# Editing a nanobody against an LLM class flavin-dependent oxidoreductase

The starting design is a nanobody that rests its CDR loops and part of its framework against a mostly helical surface of an LLM class flavin-dependent oxidoreductase from Actinomycetes. All structures and binding outcomes here are computed predictions, not assay measurements.

Target sequence: MKDVVTVPGSAQRPRLPITVGGQSPTLVRVAAELADAWNTHGPPGASDTEVLVITAEQNERLDRLAEAAGRDPASVRRSYTVFGPWDPRTGRHTYEEIFERFLAAGVSEFVLDWPGEAHLEEFERVAREVIPPPRTG

Starting nanobody, numbered sequentially along its chain: QVQLQESGGGLVQPGGSLRLSCAASGFTVSLYNMRWYRQAPGEEREFVAFISGGDIGTNYADSVKGRFTISRDNGKNTLYLQMNSLKPEDTAVYFCVARRGNLPSSWGQGTQVTVSS

The two are predicted to dock like this:
Amino acid sequence: MKDVVTVPGSAQRPRLPITVGGQSPTLVRVAAELADAWNTHGPPGASDTEVLVITAEQNERLDRLAEAAGRDPASVRRSYTVFGPWDPRTGRHTYEEIFERFLAAGVSEFVLDWPGEAHLEEFERVAREVIPPPRTG
Amino acid sequence: QVQLQESGGGLVQPGGSLRLSCAASGFTVSLYNMRWYRQAPGEEREFVAFISGGDIGTNYADSVKGRFTISRDNGKNTLYLQMNSLKPEDTAVYFCVARRGNLPSSWGQGTQVTVSS
Repeated sequence: MKDVVTVPGSAQRPRLPITVGGQSPTLVRVAAELADAWNTHGPPGASDTEVLVITAEQNERLDRLAEAAGRDPASVRRSYTVFGPWDPRTGRHTYEEIFERFLAAGVSEFVLDWPGEAHLEEFERVAREVIPPPRTG
Repeated sequence: QVQLQESGGGLVQPGGSLRLSCAASGFTVSLYNMRWYRQAPGEEREFVAFISGGDIGTNYADSVKGRFTISRDNGKNTLYLQMNSLKPEDTAVYFCVARRGNLPSSWGQGTQVTVSS
């Protein structure tokens, strides 16, 4: 996966959120010290088990680096883009399993592809039953 | 509401052992990323040990590797830190910390460990 950095658009506005994407140890450290979010979809070519273990290790390291920088680790959002071996359309993993396993790995938000028609019914079920409605308060 | 209560601290001689407990309420401990930190007077908090939710992995500070073991008992919803071969340098207040998703980290109040003759 290619490293990605998002920066604020103007120095005259309140600071906009910064999201850092990538696998390198340097990008993880930068995310821990300076960013509002870190995004991953796992290392290229990895098995489903490897993606989970590596993501957990990277999040653990990010947590420690954030604490060392004086930040609550929760102040850096951990985004997982559901892709590749964990894509529920392969039939190997349900959305519920993905959410549970990657939350345990330290992920705090998920980016999901819009499913094809064959998978739309399951996606709509998950949106109704698993993902709570937006908060109004 | 997430609540953490540490216990098991005390006074122990060098070379001794203690087991710290962190009883959790308001959440299932096996689903959370759990840590032990420690803080000696006048010093910054220091990472000690980590266990992931779902038993994906553990990690330890170099200063405690081989001497300390983090674990949990899901039936009791409790996190543990087994501390062996204790040294005076291990003297500190020990805190457990829980984190999951976008929730803020939850900290216990701490338990004192004193290693002294």

Binder I56 lies in a hydrophobic patch of target L52, V53, A56, A104 and A105. Along a charged target helix, binder F50 and N59 meet E60, R35 and R99 form salt bridges with D63, F47 lies against R64, and Y37 against E67.

## L31R and R99N

Binder L31 grazes target E100, while R99 pairs with target D63, touches P73 and sits near the like-charged R78. What happens with arginine at 31 and asparagine at 99?

Predicted binding is greatly reduced, and no reliable pose emerges. Losing the D63 salt bridge is a plausible cause, though the two edits cannot be separated.

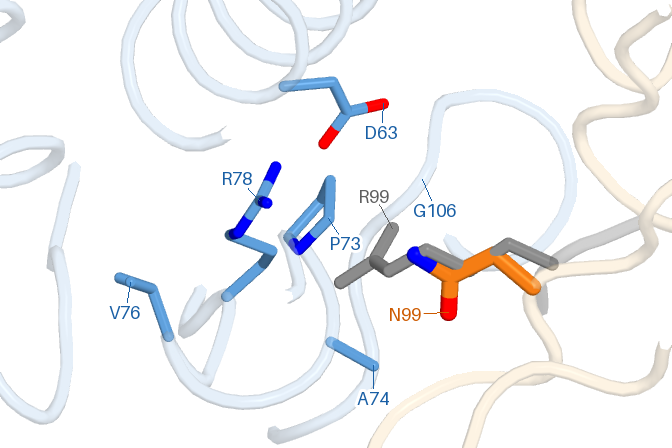
R99N is shown with the old side chain gray, the new one orange, and target residues including D63, P73 and R78 blue. These views use one predicted model apiece and draw its polar contacts as dashes; the text counts only contacts that most of the models share.

## F50Y and G53W

In CDR2, F50 rests on target E60 and G53 just reaches target A104. How do an added hydroxyl and a tryptophan fare?

The variant is predicted to bind far more weakly. It cannot be placed with confidence, perhaps because tryptophan needs room where the loop approaches the target helix.

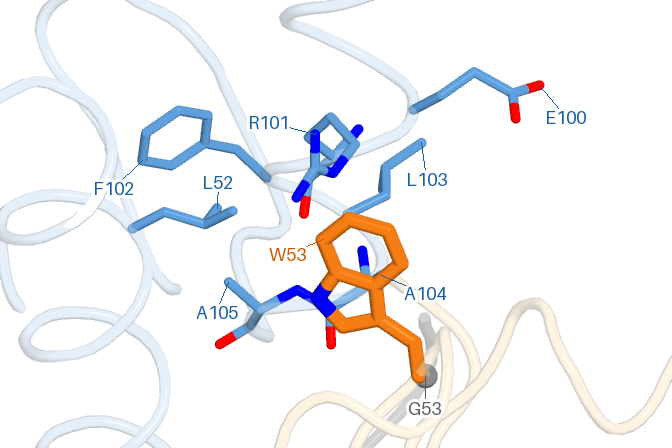
G53W is laid onto the earlier pose, near target E100, R101 and A104.

## L31V and P104L

Binder L31 lightly touches target E100, and P104 in CDR3 skims target D72 and A74. Do edits at these marginal contacts matter?

Predicted affinity is much lower, with no dependable pose. Such faint contacts do not explain the loss, although proline may help shape CDR3.

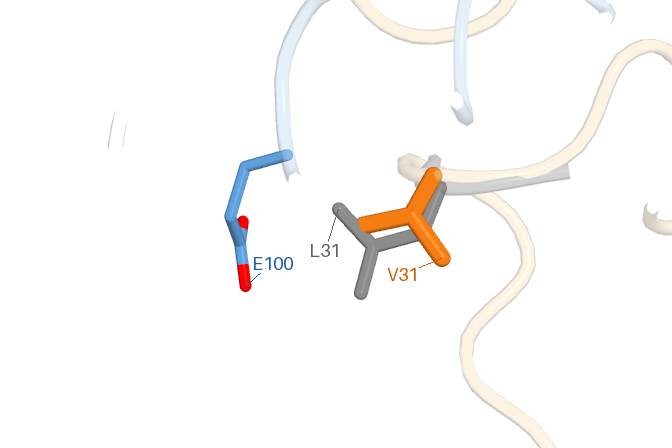
L31V is overlaid on the earlier pose beside target E100.

## N33M and G101A

N33 in CDR1 and G101 in CDR3 only brush the target stretch from L103 to S108. What do methionine and alanine do here?

Predicted binding is improved, and both edits are carried forward. Binder M33 lies against target G106, and A101 against G106 and S108. Binder G53 also gains a backbone-to-backbone hydrogen bond with target A104, and N102 a hydrogen bond to target S108. Together, the nonpolar side chains probably seat the nanobody more snugly against this target loop.

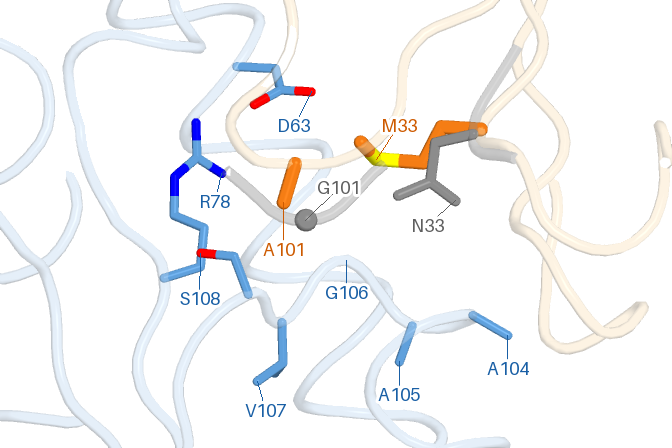
G101A and N33M appear with target G106, V107 and S108.

## F50L and S52G

Binder F50 covers target E60, and nearby S52 has faint contact with target A56 and A104. What follows from shrinking both?

Predicted binding is sharply reduced relative to the best design so far, and the pose is uncertain. Leucine may cover E60 less well than the ring, or glycine may loosen CDR2.

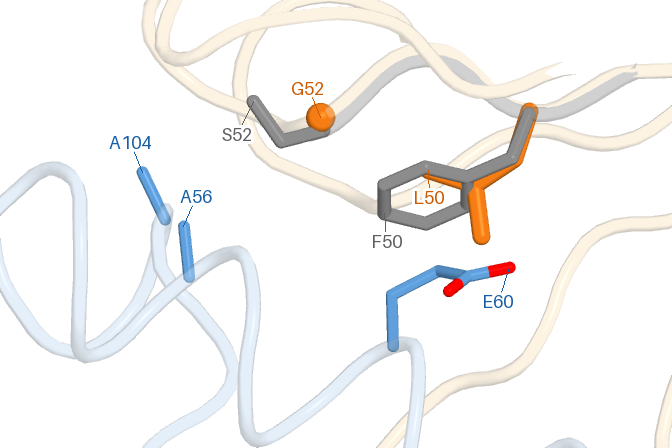
F50L and S52G are set on the earlier pose with target A56, E60 and A104.

## G54L

G54 in CDR2 scarcely meets target A104. How does a leucine change things?

Predicted affinity is higher, and the edit is kept. L54 nestles against target R101 and A104, probably burying nonpolar surface on the arginine's carbon chain and the alanine's methyl group. Elsewhere, binder Y37 regains packing against target E67, while R35 loses its packing against target D63.

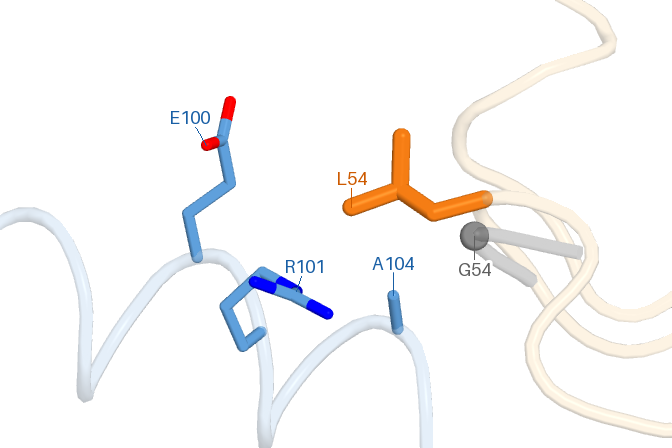
G54L is drawn with target E100, R101 and A104.

## L54E and R100E

Binder L54 sits against target R101 and A104, and R100 in CDR3 leans on target L103. What if both become glutamate?

The nanobody is predicted to bind much more weakly, without a trustworthy pose. Both contacts look largely nonpolar, so burying carboxylates may be costly, and target E100 may repel them.

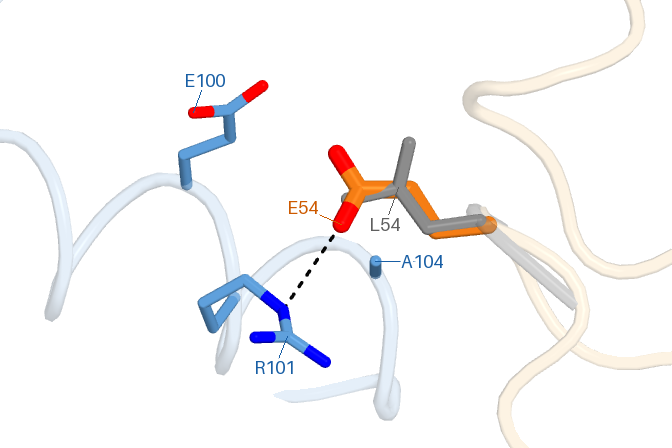
L54E is seen beside target E100, R101 and A104.

## G53A and L54K

Binder G53 shares a backbone hydrogen bond with target A104, and L54 covers target R101 and A104. What comes of alanine and lysine in their places?

Predicted affinity is far lower. K54 keeps contact with A104 and forms a salt bridge with target E100, but A53 touches A104 without the hydrogen bond, and binder Y37 stops packing against target E67. The new methyl may prevent close backbone approach, a cost the salt bridge apparently does not repay.

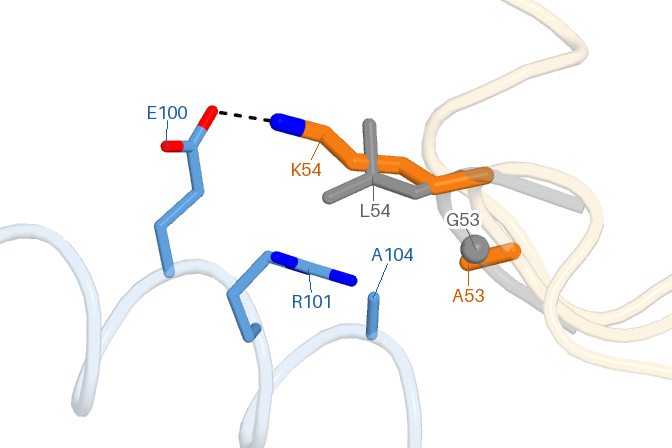
L54K and G53A are shown with target E100, R101 and A104.

## L54M and L103V

Binder L54 contacts target R101 and A104, while the binder's own L103 grazes target A74. How does exchanging these leucines for other hydrophobic residues turn out?

Predicted binding is reduced. M54 keeps both contacts and adds target E100, V103 still grazes A74, and binder R35 again packs against target D63. These contacts do not account for the decline.

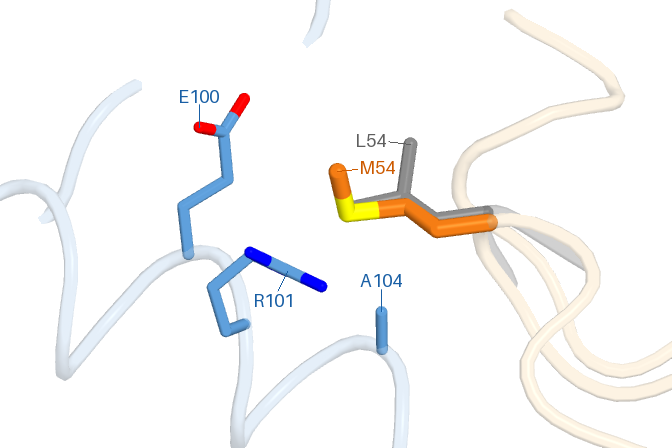
L54M appears alongside target E100, R101 and A104.

## R35Y and N102M

Binder R35 forms salt bridges with target E60 and D63, close to the positive R64, and N102 rests on target S108. What do tyrosine and methionine bring?

Much weaker binding is predicted. Y35 touches and hydrogen-bonds to D63, and M102 reaches target R77 as well as S108. Binder M33 and R99 also gain contacts, but the loss of a positive charge between two acids probably outweighs these additions.

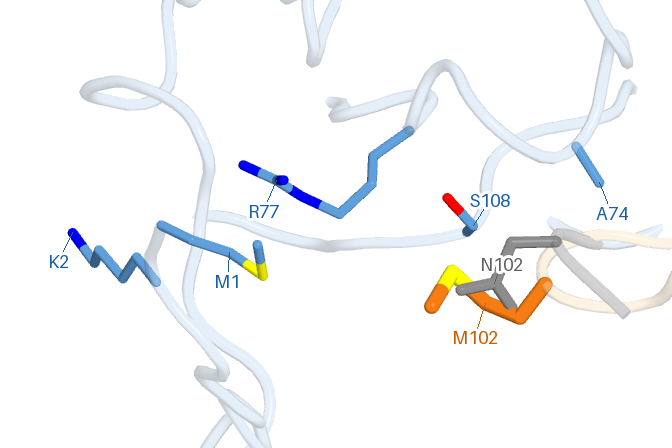
N102M is pictured with target A74, R77 and S108.

## N102V

N102 in CDR3 lies against target S108. What happens when it alone becomes valine?

Predicted affinity is lower. V102 only skims target A74 and S108, suggesting that this short, branched side chain fits the polar serine less well than asparagine does.

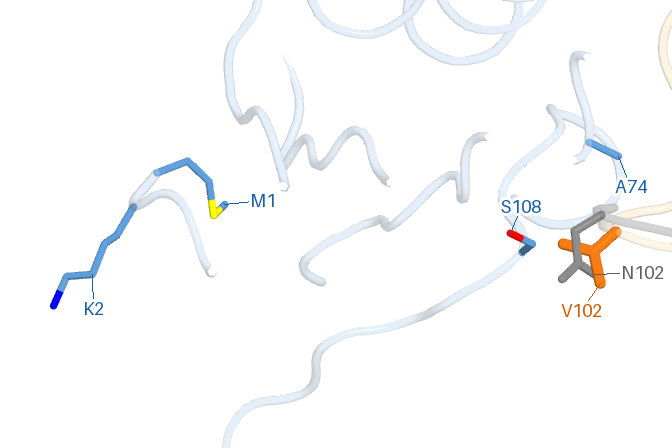
N102V is shown near target A74 and S108.

## G53L and L54Y

Binder G53 hydrogen-bonds to the backbone of target A104, and L54 meets target R101 and A104. How does the loop respond to two larger residues?

Predicted binding is greatly reduced, and no convincing pose is found. Every variant replacing G53 has fared badly, which suggests there is little room there, though each carries a second edit.

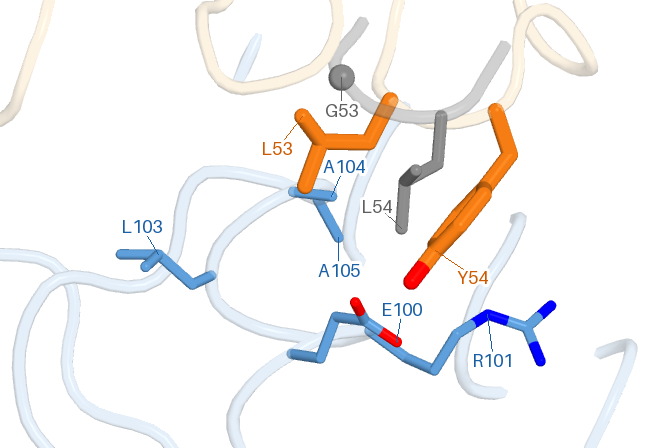
L54Y and G53L are laid onto the earlier pose near target E100, R101 and A104.

## F50S and S52R

Binder F50 lies over target E60, and S52 just brushes target A104. What results from removing the ring and adding a positive charge nearby?

This variant is predicted to bind far more weakly. S50 hydrogen-bonds to E60, while R52 forms a salt bridge with it and touches target A56 and E57. However, binder N59 and R35 lose their bonds to E60, and R35 pairs with target E67 instead. The new partners seem to displace existing ones, while the aromatic packing is lost.

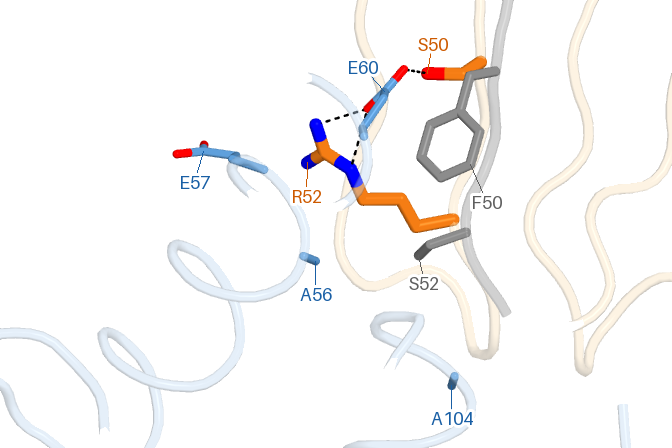
S52R and F50S are drawn with target A56, E57 and E60.

## G57V and R100Y

G57 in CDR2 has no lasting contact with the target, and R100 in CDR3 rests on target L103. How do valine and tyrosine compare?

The variant is predicted to bind more tightly and becomes the best design so far. V57 settles against target A56 and E57, whereas Y100 only grazes L103. The added packing on the helix is the likelier explanation, but neither edit is tested alone.

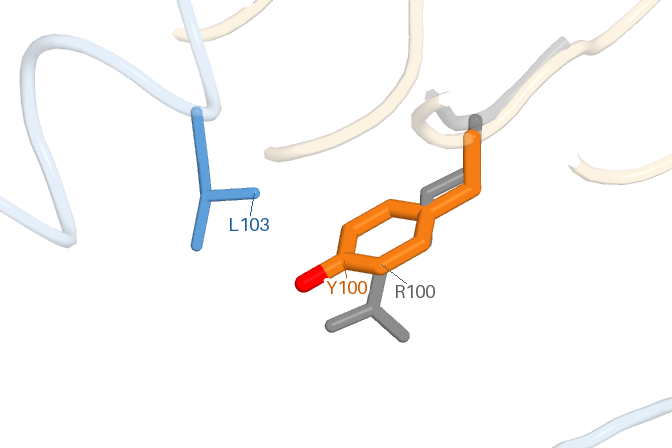
R100Y is shown next to target L103.

## M33S

In the best design so far, binder M33 makes only light contact with target D63 and G106. What does shortening it to serine do?

Predicted binding is reduced, so methionine stays. S33 holds no steady target contact, and binder R99 loses its packing against target A74. Methionine may fill space that helps position its neighbours.

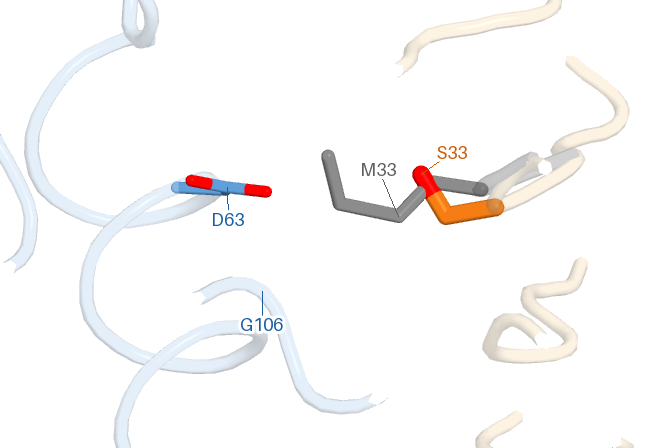
M33S appears with target D63 and G106.

## The final design and what the target favors

The best design overall carries N33M, G54L, G57V, R100Y and G101A. Its predicted affinity is much higher than the starting design's, and its interface is modelled with confidence.

Final sequence: QVQLQESGGGLVQPGGSLRLSCAASGFTVSLYMMRWYRQAPGEEREFVAFISGLDIVTNYADSVKGRFTISRDNGKNTLYLQMNSLKPEDTAVYFCVARYANLPSSWGQGTQVTVSS

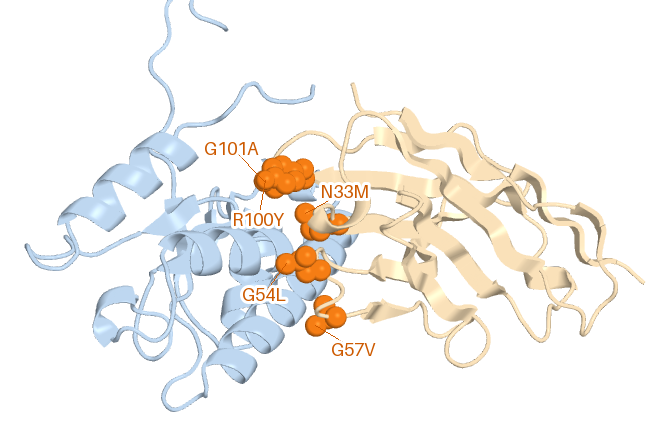
The whole final complex shows the target in pale blue and the binder in pale orange, with side chains that differ from the start as orange spheres.

Along the charged helix, the predictions favor arginines at binder 35 and 99 facing target D63, with R35 also reaching E60. Aromatic F50, F47 and Y37 cover target E60, R64 and E67, and binder N59 hydrogen-bonds to E60.

Around target A56 and A104, they favor aliphatic side chains at binder 54, 56 and 57, with glycine at 53 allowing a backbone hydrogen bond. Near target G106 and S108, they favor binder M33, a small A101 and a polar N102.

The predictions argue against shortening M33 to serine or replacing N102 with valine. Less certainly, because the edits come in pairs, they disfavor replacing R35, R99, F50, G53 or P104, or putting charge at binder 54. A new salt bridge is no assurance of tighter predicted binding when existing bonds are lost along the way.